Researcher: The target is cell division protein ZapA, from unclassified Betaproteobacteria.

Target sequence: MGVRFKVVIGEQVYAIEVPEELLREAAEFHAKLDRDMDRGWQMGRQFVDRPDPLQRCQVVADKLLTSIIHDNQATAMLMAGYIAQRMPGAIGVDIDTSGEMQNTELLYA

Starting minibinder: MSLKKLKRAGRFAFRIFRVILRFMQKKAEEGKFESGDFFVPSDLSSETIKALYTNFFSSLVSWLLNDDDDGFFSFFSDLEDEDEDEDDD

Here is the predicted structure of the unmutated complex.
């Protein structure tokens, strides 16, 4: 029916359920996000010419953090869906809040 | 800001919100919740649904107008660039 994705932000733990239908509806959005990152991405103070799959999830996790802080439920589901889809072994993400997004880690069972 | 980009963002927002609303309605009917659930409102009245959509759409419009999210805005432009009416000239 979808995926249930854990998001850790400091001491707070959230669970975001992403329905399978949303993954289908968002597939083109996720693909175009990859195309943007193919051209390079400013990851904090470091410009990364072509982020690898983990780095792309770290970029998206930073947007996921912002979405949760602003109670933007749809964007949070979109970002969680990206990570769950691109790294299917992951059960969640521990998002960096110190300004170093490359410290963000994927969580596994 | 282009009216075409705003219309594209609106179509995407509506499609996504419809899916999210269907999901929330299903969760409310089941009466199931788990600790830490981020998206499960206890009330899906017409006023609540309207507020959820308004907040979602307002956030998208704010991002379209805000330079801080240029990457996200640029991505919307590319994602929804369907067959525009072509000028045959």
């Amino acid at each position: 029916m979808g995926v249930r994705f854990k998001v850790v932000i400091g001491e707070q733990v959230y669970a975001i359920e992403v329905p399978e239908e949303l993954l289908r509806e968002a597939a083109e959005f996720h693909a175009k996000l990859d195309r943007d990152m193919d051209r390079g991405w400013q990851m904090g103070r470091q410009f990364v010419d072509r982020p690898d799959p983990l780095q792309r999830c770290q970029v998206v996790a930073d947007k996921l953090l912002t979405s949760i802080i602003h109670d933007n439920q749809a964007t949070a589901m979109l970002m969680a869906g990206y990570i769950a889809q691109r790294m299917p072994g992951a059960i969640g993400v521990d998002i960096d809040t110190s300004g170093e997004m490359q410290n963000t880690e994927l969580l596994y069972a | 800001m282009s009216l075409k980009k705003l219309k594209r963002a609106g179509r995407f927002a509506f499609r996504i919100f419809r899916v999210i609303l269907r999901f929330m309605q299903k969760k409310a009917e089941e009466g199931k919740f788990e600790s830490g659930d981020f998206f499960v409102p206890s009330d899906l009245s017409s006023e609540t649904i309207k507020a959820l959509y308004t907040n979602f759409f307002s956030s998208l419009v704010s991002w379209l107008l805000n330079d801080d999210d240029d990457g996200f805005f640029s991505f919307f432009s590319d994602l929804e660039d369907e067959d525009e009416d072509e000028d045959d000239d």

Modeller: All structures and binding effects here are computed predictions, not experimental measurements.

Researcher: The first variant is F23->E/G36->N/F75->I. Binder F23 touches target E17, P19 and M77, G36 makes a backbone hydrogen bond with target A15, and F75 rests on target F29, K32, L33 and D36. Would you keep it or drop it?

Modeller: Either way; predicted binding hardly shifts, so the start remains the running best. Binder N36 adds a hydrogen bond to target R4, but E23 brings like charge near target E17, and I75 covers less surface. Gains and losses may cancel.

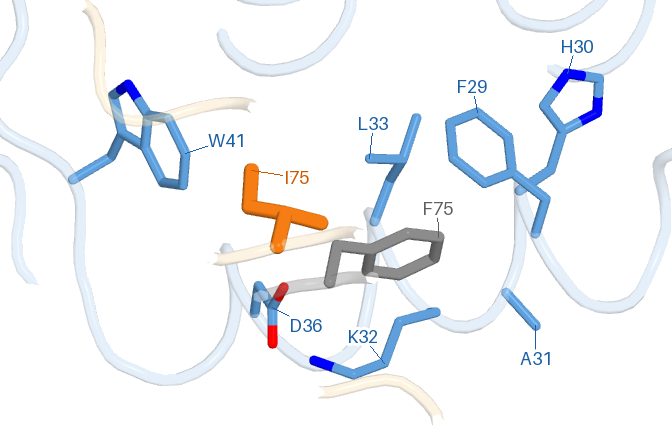
F75->I near target F29, K32, L33 and D36, with the old side chain gray, the new one orange and target residues blue. Throughout, dashed lines are the polar contacts of just the one model drawn; the description keeps to bonds found in a majority of the models.

Researcher: Binder S59 grazes target N72, and W63 lies against target T75. What's the effect of F23->Q/S59->D/W63->Y?

Modeller: Neutral, as predicted, so it isn't kept. Binder Q23 and D59 hydrogen-bond to target E17 and N72 respectively, while Y63 only brushes target K63. The polar gains perhaps just offset lost aromatic packing.

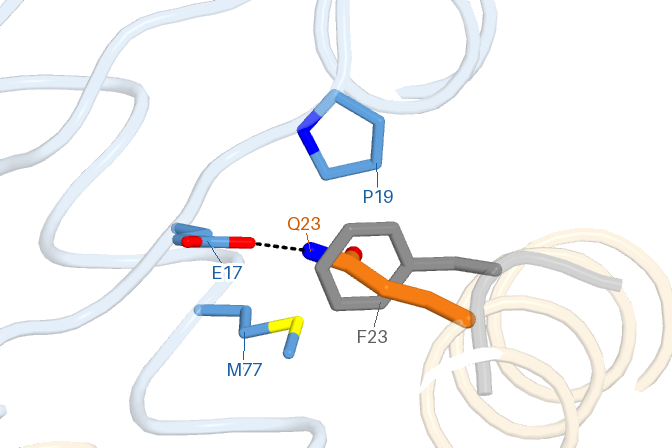
F23->Q near target E17, P19 and M77.

Researcher: Binder F38, in a loop, touches target Y14, I16, I68 and Q73 and pairs its backbone with A15. Would you expect F38->Y to help engage the target?

Modeller: No, modelled engagement seems unaffected, and F38 stays. Tyrosine preserves those contacts and reaches target A76, so the hydroxyl appears tolerated but adds little.

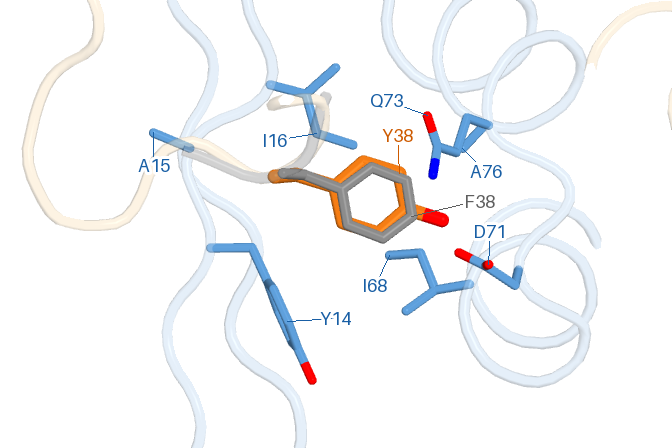
F38->Y near target Y14, A15, I16, I68, Q73 and A76.

Researcher: Binder F12, on the first helix, contacts target F29 and L78. How does F12->L/S59->D/W63->Y change affinity?

Modeller: The prediction is that it raises it, making this the running best. The pose shifts: binder L12 meets target E28, D59 has no steady partner, and Y63 lies against target F29, K32 and L33, hydrogen-bonding to D36. Since S59->D/W63->Y brought no gain alongside F23->Q, the smaller L12 may permit this arrangement, though no variant isolates it.

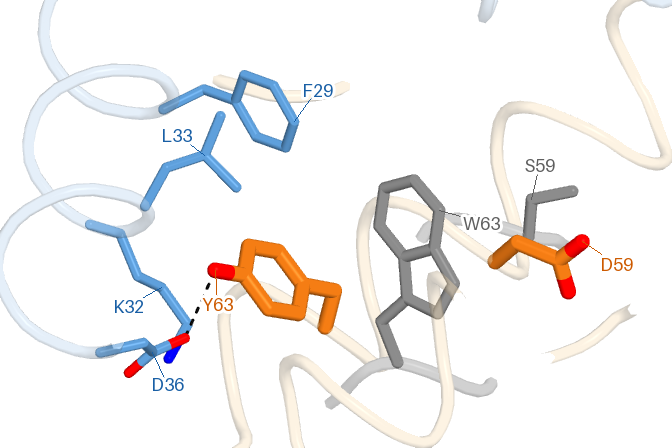
W63->Y and S59->D with target F29, K32, L33 and D36, the old binder laid onto the new pose.

Researcher: Binder E34 forms a salt bridge with target R4. Does E34->K impair binding?

Modeller: No; predicted binding is left intact, and the running best stands. Binder K34 still touches target R4 despite their like charges, suggesting that the bridge contributes little.

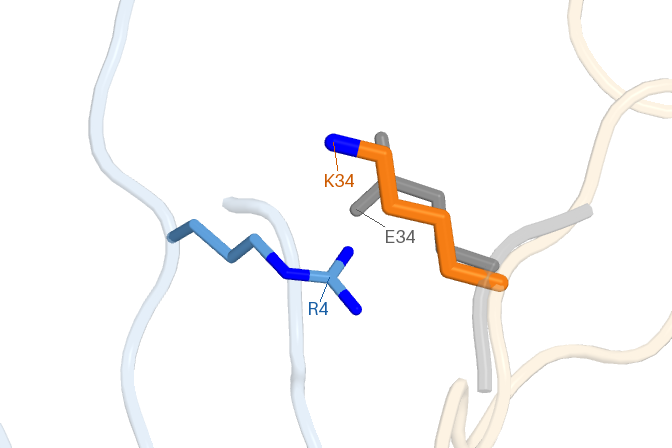
E34->K near target R4.

Researcher: Binder R22 forms a salt bridge with target E21, M24 touches target Q73, and L64 skims target F29 and K32. Characterise the effect of R22->K/M24->F/L64->Y.

Modeller: Favourable: computed binding improves, and all three carry forward. Binder K22 retains the bridge, F24 reaches target M77 as well as Q73, and Y64 settles against target F29 and K32. The rings plausibly bury more surface, but the credit can't be divided.

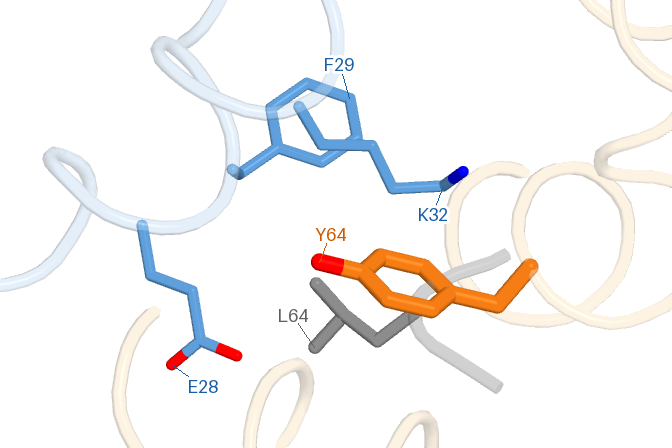
L64->Y near target E28, F29 and K32.

Researcher: Binder I16 now touches target A26, V19 touches target E21, L22 and E25, and F23 still meets target E17, P19 and M77. Would you keep I16->M/V19->A/F23->E or drop it?

Modeller: Keep it; predicted binding improves, giving a new running best. Binder M16 spreads across target L22, E25, A26, F29 and L78. Binder A19 retains target E21 and L22, while E23 retains target P19 and M77 but approaches the like-charged E17. Flexible methionine may fill this largely hydrophobic patch better, though it isn't tested alone.

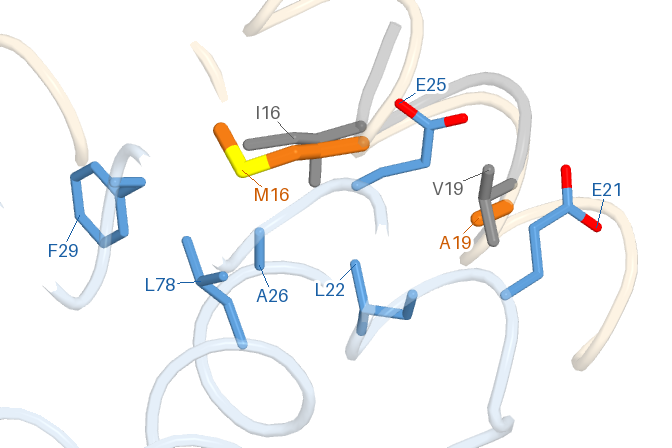
I16->M and V19->A near target E21, L22, E25, A26, F29 and L78.

Researcher: Binder L12 lightly touches target E25, E28 and F29, and F75 contacts target F29. Binder F39 lies among target Y14, I68, D71, Q73 and A76, pairing its backbone with A15. What's the effect of L12->F/F39->L/F75->W?

Modeller: Strongly negative in the prediction, so it's dropped. The pose shifts. Binder F12 and W75 gain contacts, including target L78 and M79 respectively, but L39 touches only target Q73 and M77, and M16 loses target E25 and F29. Losing the loop's ring could be costly, as could crowding M16.

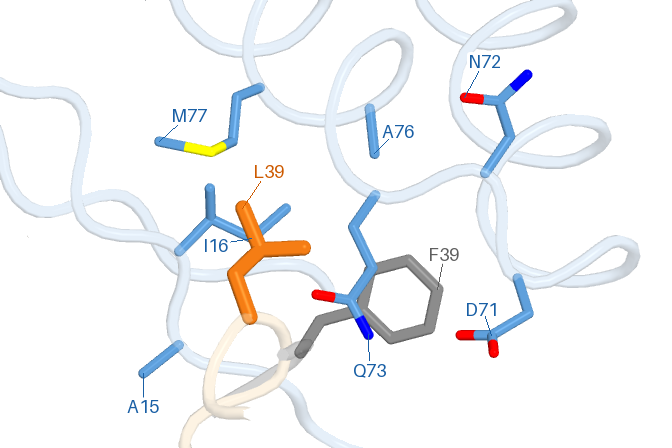
F39->L near target A15, I16, Q73, A76 and M77.

Researcher: Binder L60, on the second helix, rests against target F29. Would you expect L60->V to help?

Modeller: Yes, the model says it should help, and it becomes the running best. Valine still touches target F29, while binder Y63 regains target L33 and Y64 gains a hydrogen bond to target E28. The shorter side chain probably lets these tyrosines settle closer.

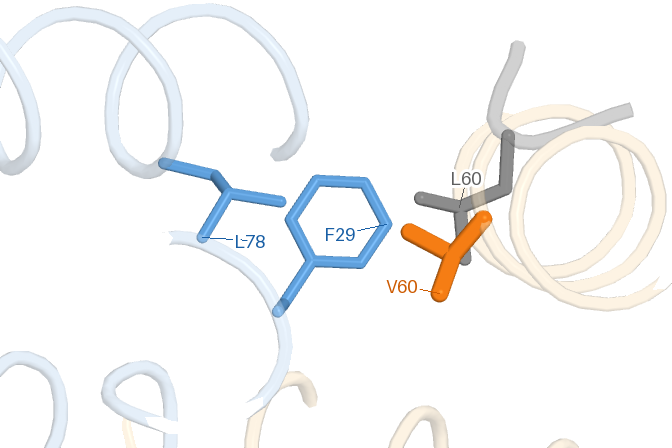
L60->V near target F29 and L78.

Researcher: Binder G10 and G36 now lack steady target contacts, and V40 grazes target Q73. How does G10->K/G36->N/V40->K change affinity?

Modeller: It's predicted to lower it sharply, so none is kept. Neither lysine finds a steady partner. Binder N36 hydrogen-bonds to target R4 and A15, while D37 loses its backbone bond to target A15. The loop seems to slip along the target's strand, though I can't pin the loss on one mutation.

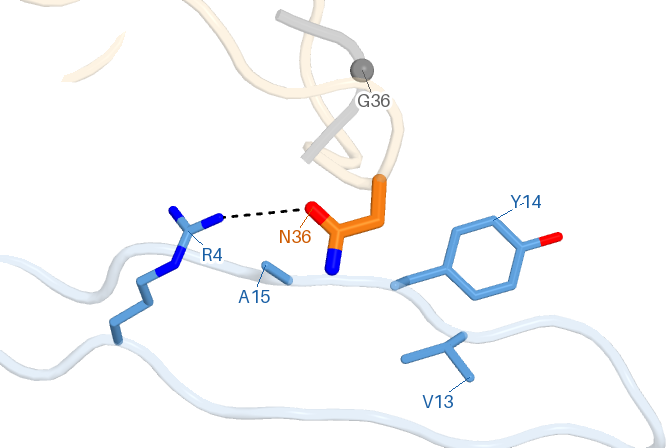
G36->N with target R4, V13, Y14 and A15, the old binder laid onto the new pose.

Researcher: Binder F76, on the third helix, contacts target L33, W41, V59 and K63. Does F76->Y impair binding?

Modeller: No; computed binding is about the same, and F76 stays. Yet Y76 has no steady target contact, so this patch may be dispensable.

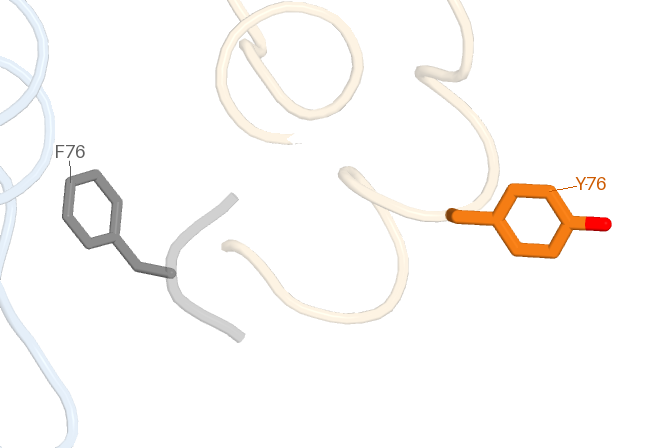
F76->Y, the old binder laid onto the new pose, with no target residue close enough to draw.

Researcher: Binder R15 touches target E25, F56 covers target A74, T75 and L78, and F72 meets target D36 and W41. Characterise R15->L/F56->L/F72->W.

Modeller: Very unfavourable: predicted binding suffers badly, and the running best stands. Binder L15 and W72 keep the same partners, but L56 retains only target A74, and K27 loses its salt bridge with target E17. Reduced packing at binder position 56 may matter, as may removing a positive charge beside target E25.

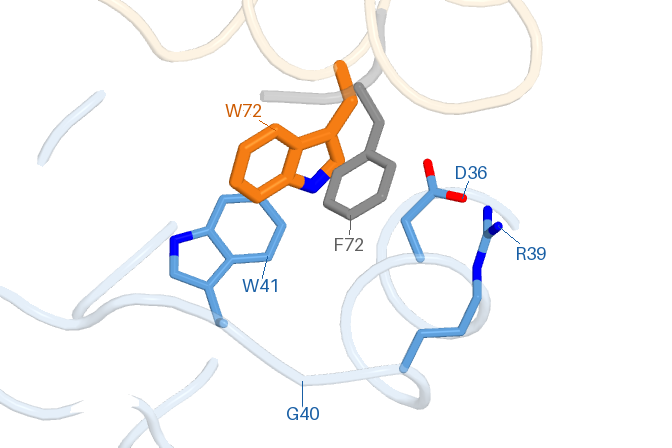
F72->W near target D36, R39, G40 and W41.

Researcher: Binder S42, in the loop, has no steady target contact. Would you keep S42->L or drop it?

Modeller: Drop it; modelled binding suffers greatly. Leucine finds no steady partner either, so direct contacts don't explain this. However, binder G36 replaces D37 in pairing with target A15, and F38 loses target R4 and E17. Serine may help set the loop's shape.

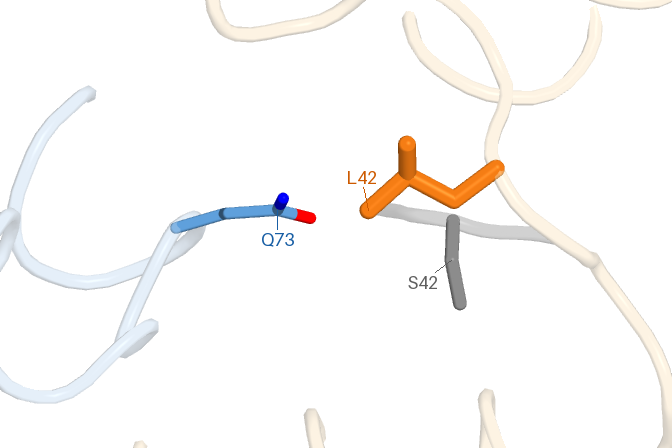
S42->L near target Q73.

Researcher: Binder E23 sits near target E17, P19 and M77. Binder Y63 and Y64 flank target K32, hydrogen-bonding to target D36 and E28 respectively. What's the effect of E23->K/Y63->I/Y64->W?

Modeller: Neutral, by prediction, so nothing carries forward. Binder K23 forms a salt bridge with target E17, I63 keeps target F29, and W64 covers target E28, F29 and K32. Better charge matching may compensate for the lost tyrosine hydrogen bonds.

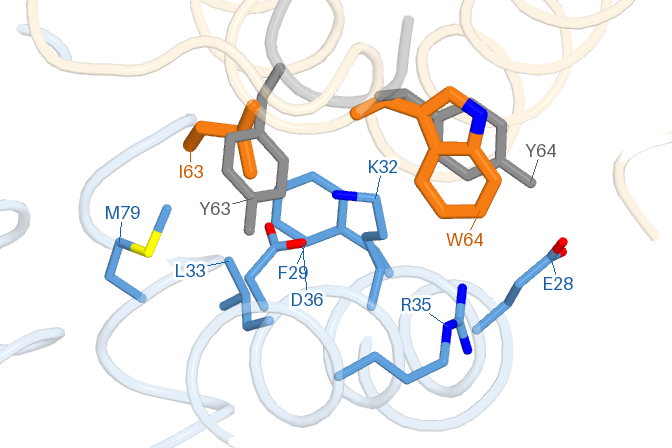
Y63->I and Y64->W near target E28, F29, K32, L33 and D36.

Researcher: Binder F24 contacts target Q73, A74 and M77, L52 touches target Q73, and F56 covers target A74, T75 and L78. Would you expect F24->I/L52->Q/F56->Y to help?

Modeller: No, it's predicted to hinder engagement severely, and it's discarded. Binder I24 has no steady contact, and Y56 keeps only target A74. Binder Q52 hydrogen-bonds to the backbone of target D71 and Q73, which apparently can't make up for the lost hydrophobic packing.

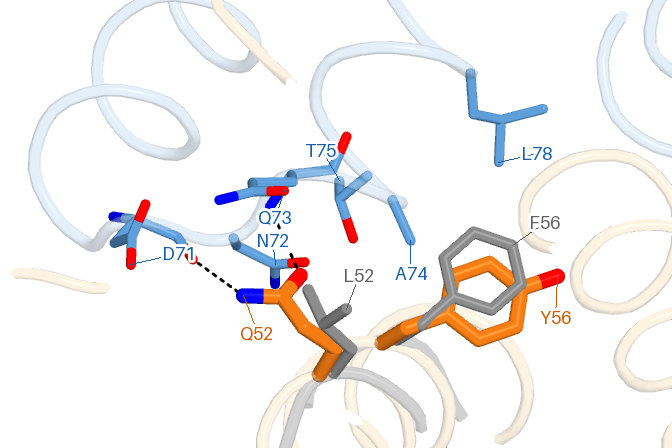
F56->Y and L52->Q near target D71, Q73, A74, T75 and L78.

Researcher: Binder Y64 lies against target E28 and K32 and hydrogen-bonds to E28. How does Y64->Q change affinity?

Modeller: It lowers predicted affinity, so tyrosine stays. Glutamine touches only target F29. Since tryptophan is tolerated in a combined variant, a broad ring may matter more here than hydrogen-bonding ability.

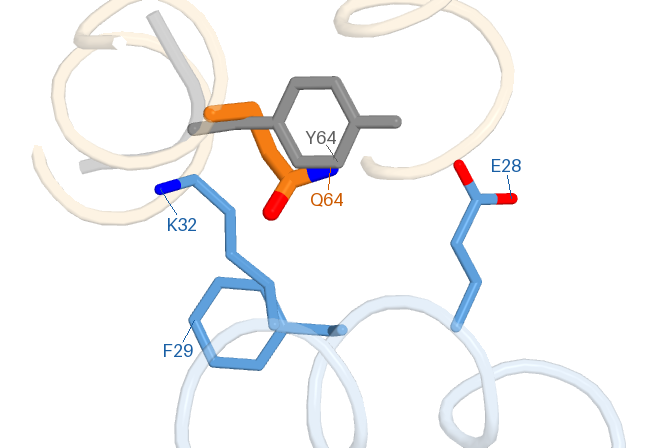
Y64->Q near target E28, F29 and K32.

Researcher: Which design is best overall?

Modeller: The one carrying F12->L/I16->M/V19->A/R22->K/F23->E/M24->F/S59->D/L60->V/W63->Y/L64->Y. Its predicted binding is far better than the start's, and its modelled interface is confident.

Final sequence: MSLKKLKRAGRLAFRMFRAILKEFQKKAEEGKFESGDFFVPSDLSSETIKALYTNFFSDVVSYYLNDDDDGFFSFFSDLEDEDEDEDDD

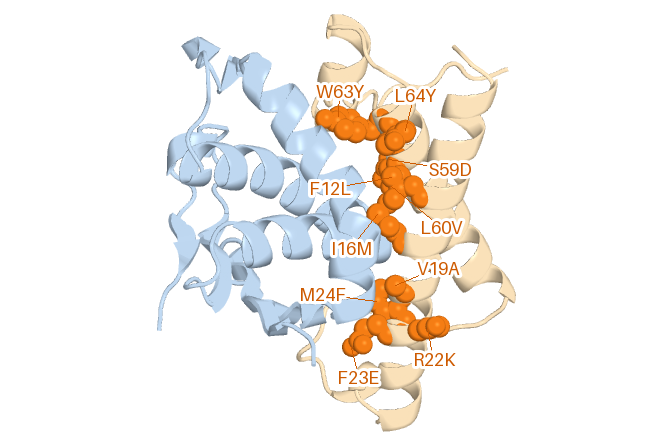
The whole final complex, target pale blue and binder pale orange, with side chains that differ from the start as orange spheres.

Researcher: What does this target want from a binder?

Modeller: The predictions favour hydrophobic coverage of target L22, A26, F29, A74, M77 and L78. The binder supplies a flexible methionine at 16 and phenylalanines at 24 and 56, though the evidence for each comes from combined mutations. Around target F29, they favour modest side chains at binder positions 12 and 60, with rings at 63 and especially 64 reaching toward target K32. At the edge, binder R8, K22 and K27 complement target E28, E21 and E17, while charge at binder positions 23 and 34 seems negotiable.

They also favour a binder loop whose backbone pairs with target A15 through D37 and F39, with the F39 ring beside target Y14 and I68. Avoid leucine at binder position 42 and glutamine at 64, and be wary of disturbing that loop or replacing F24, F39 or F56, even in variants that gain hydrogen bonds.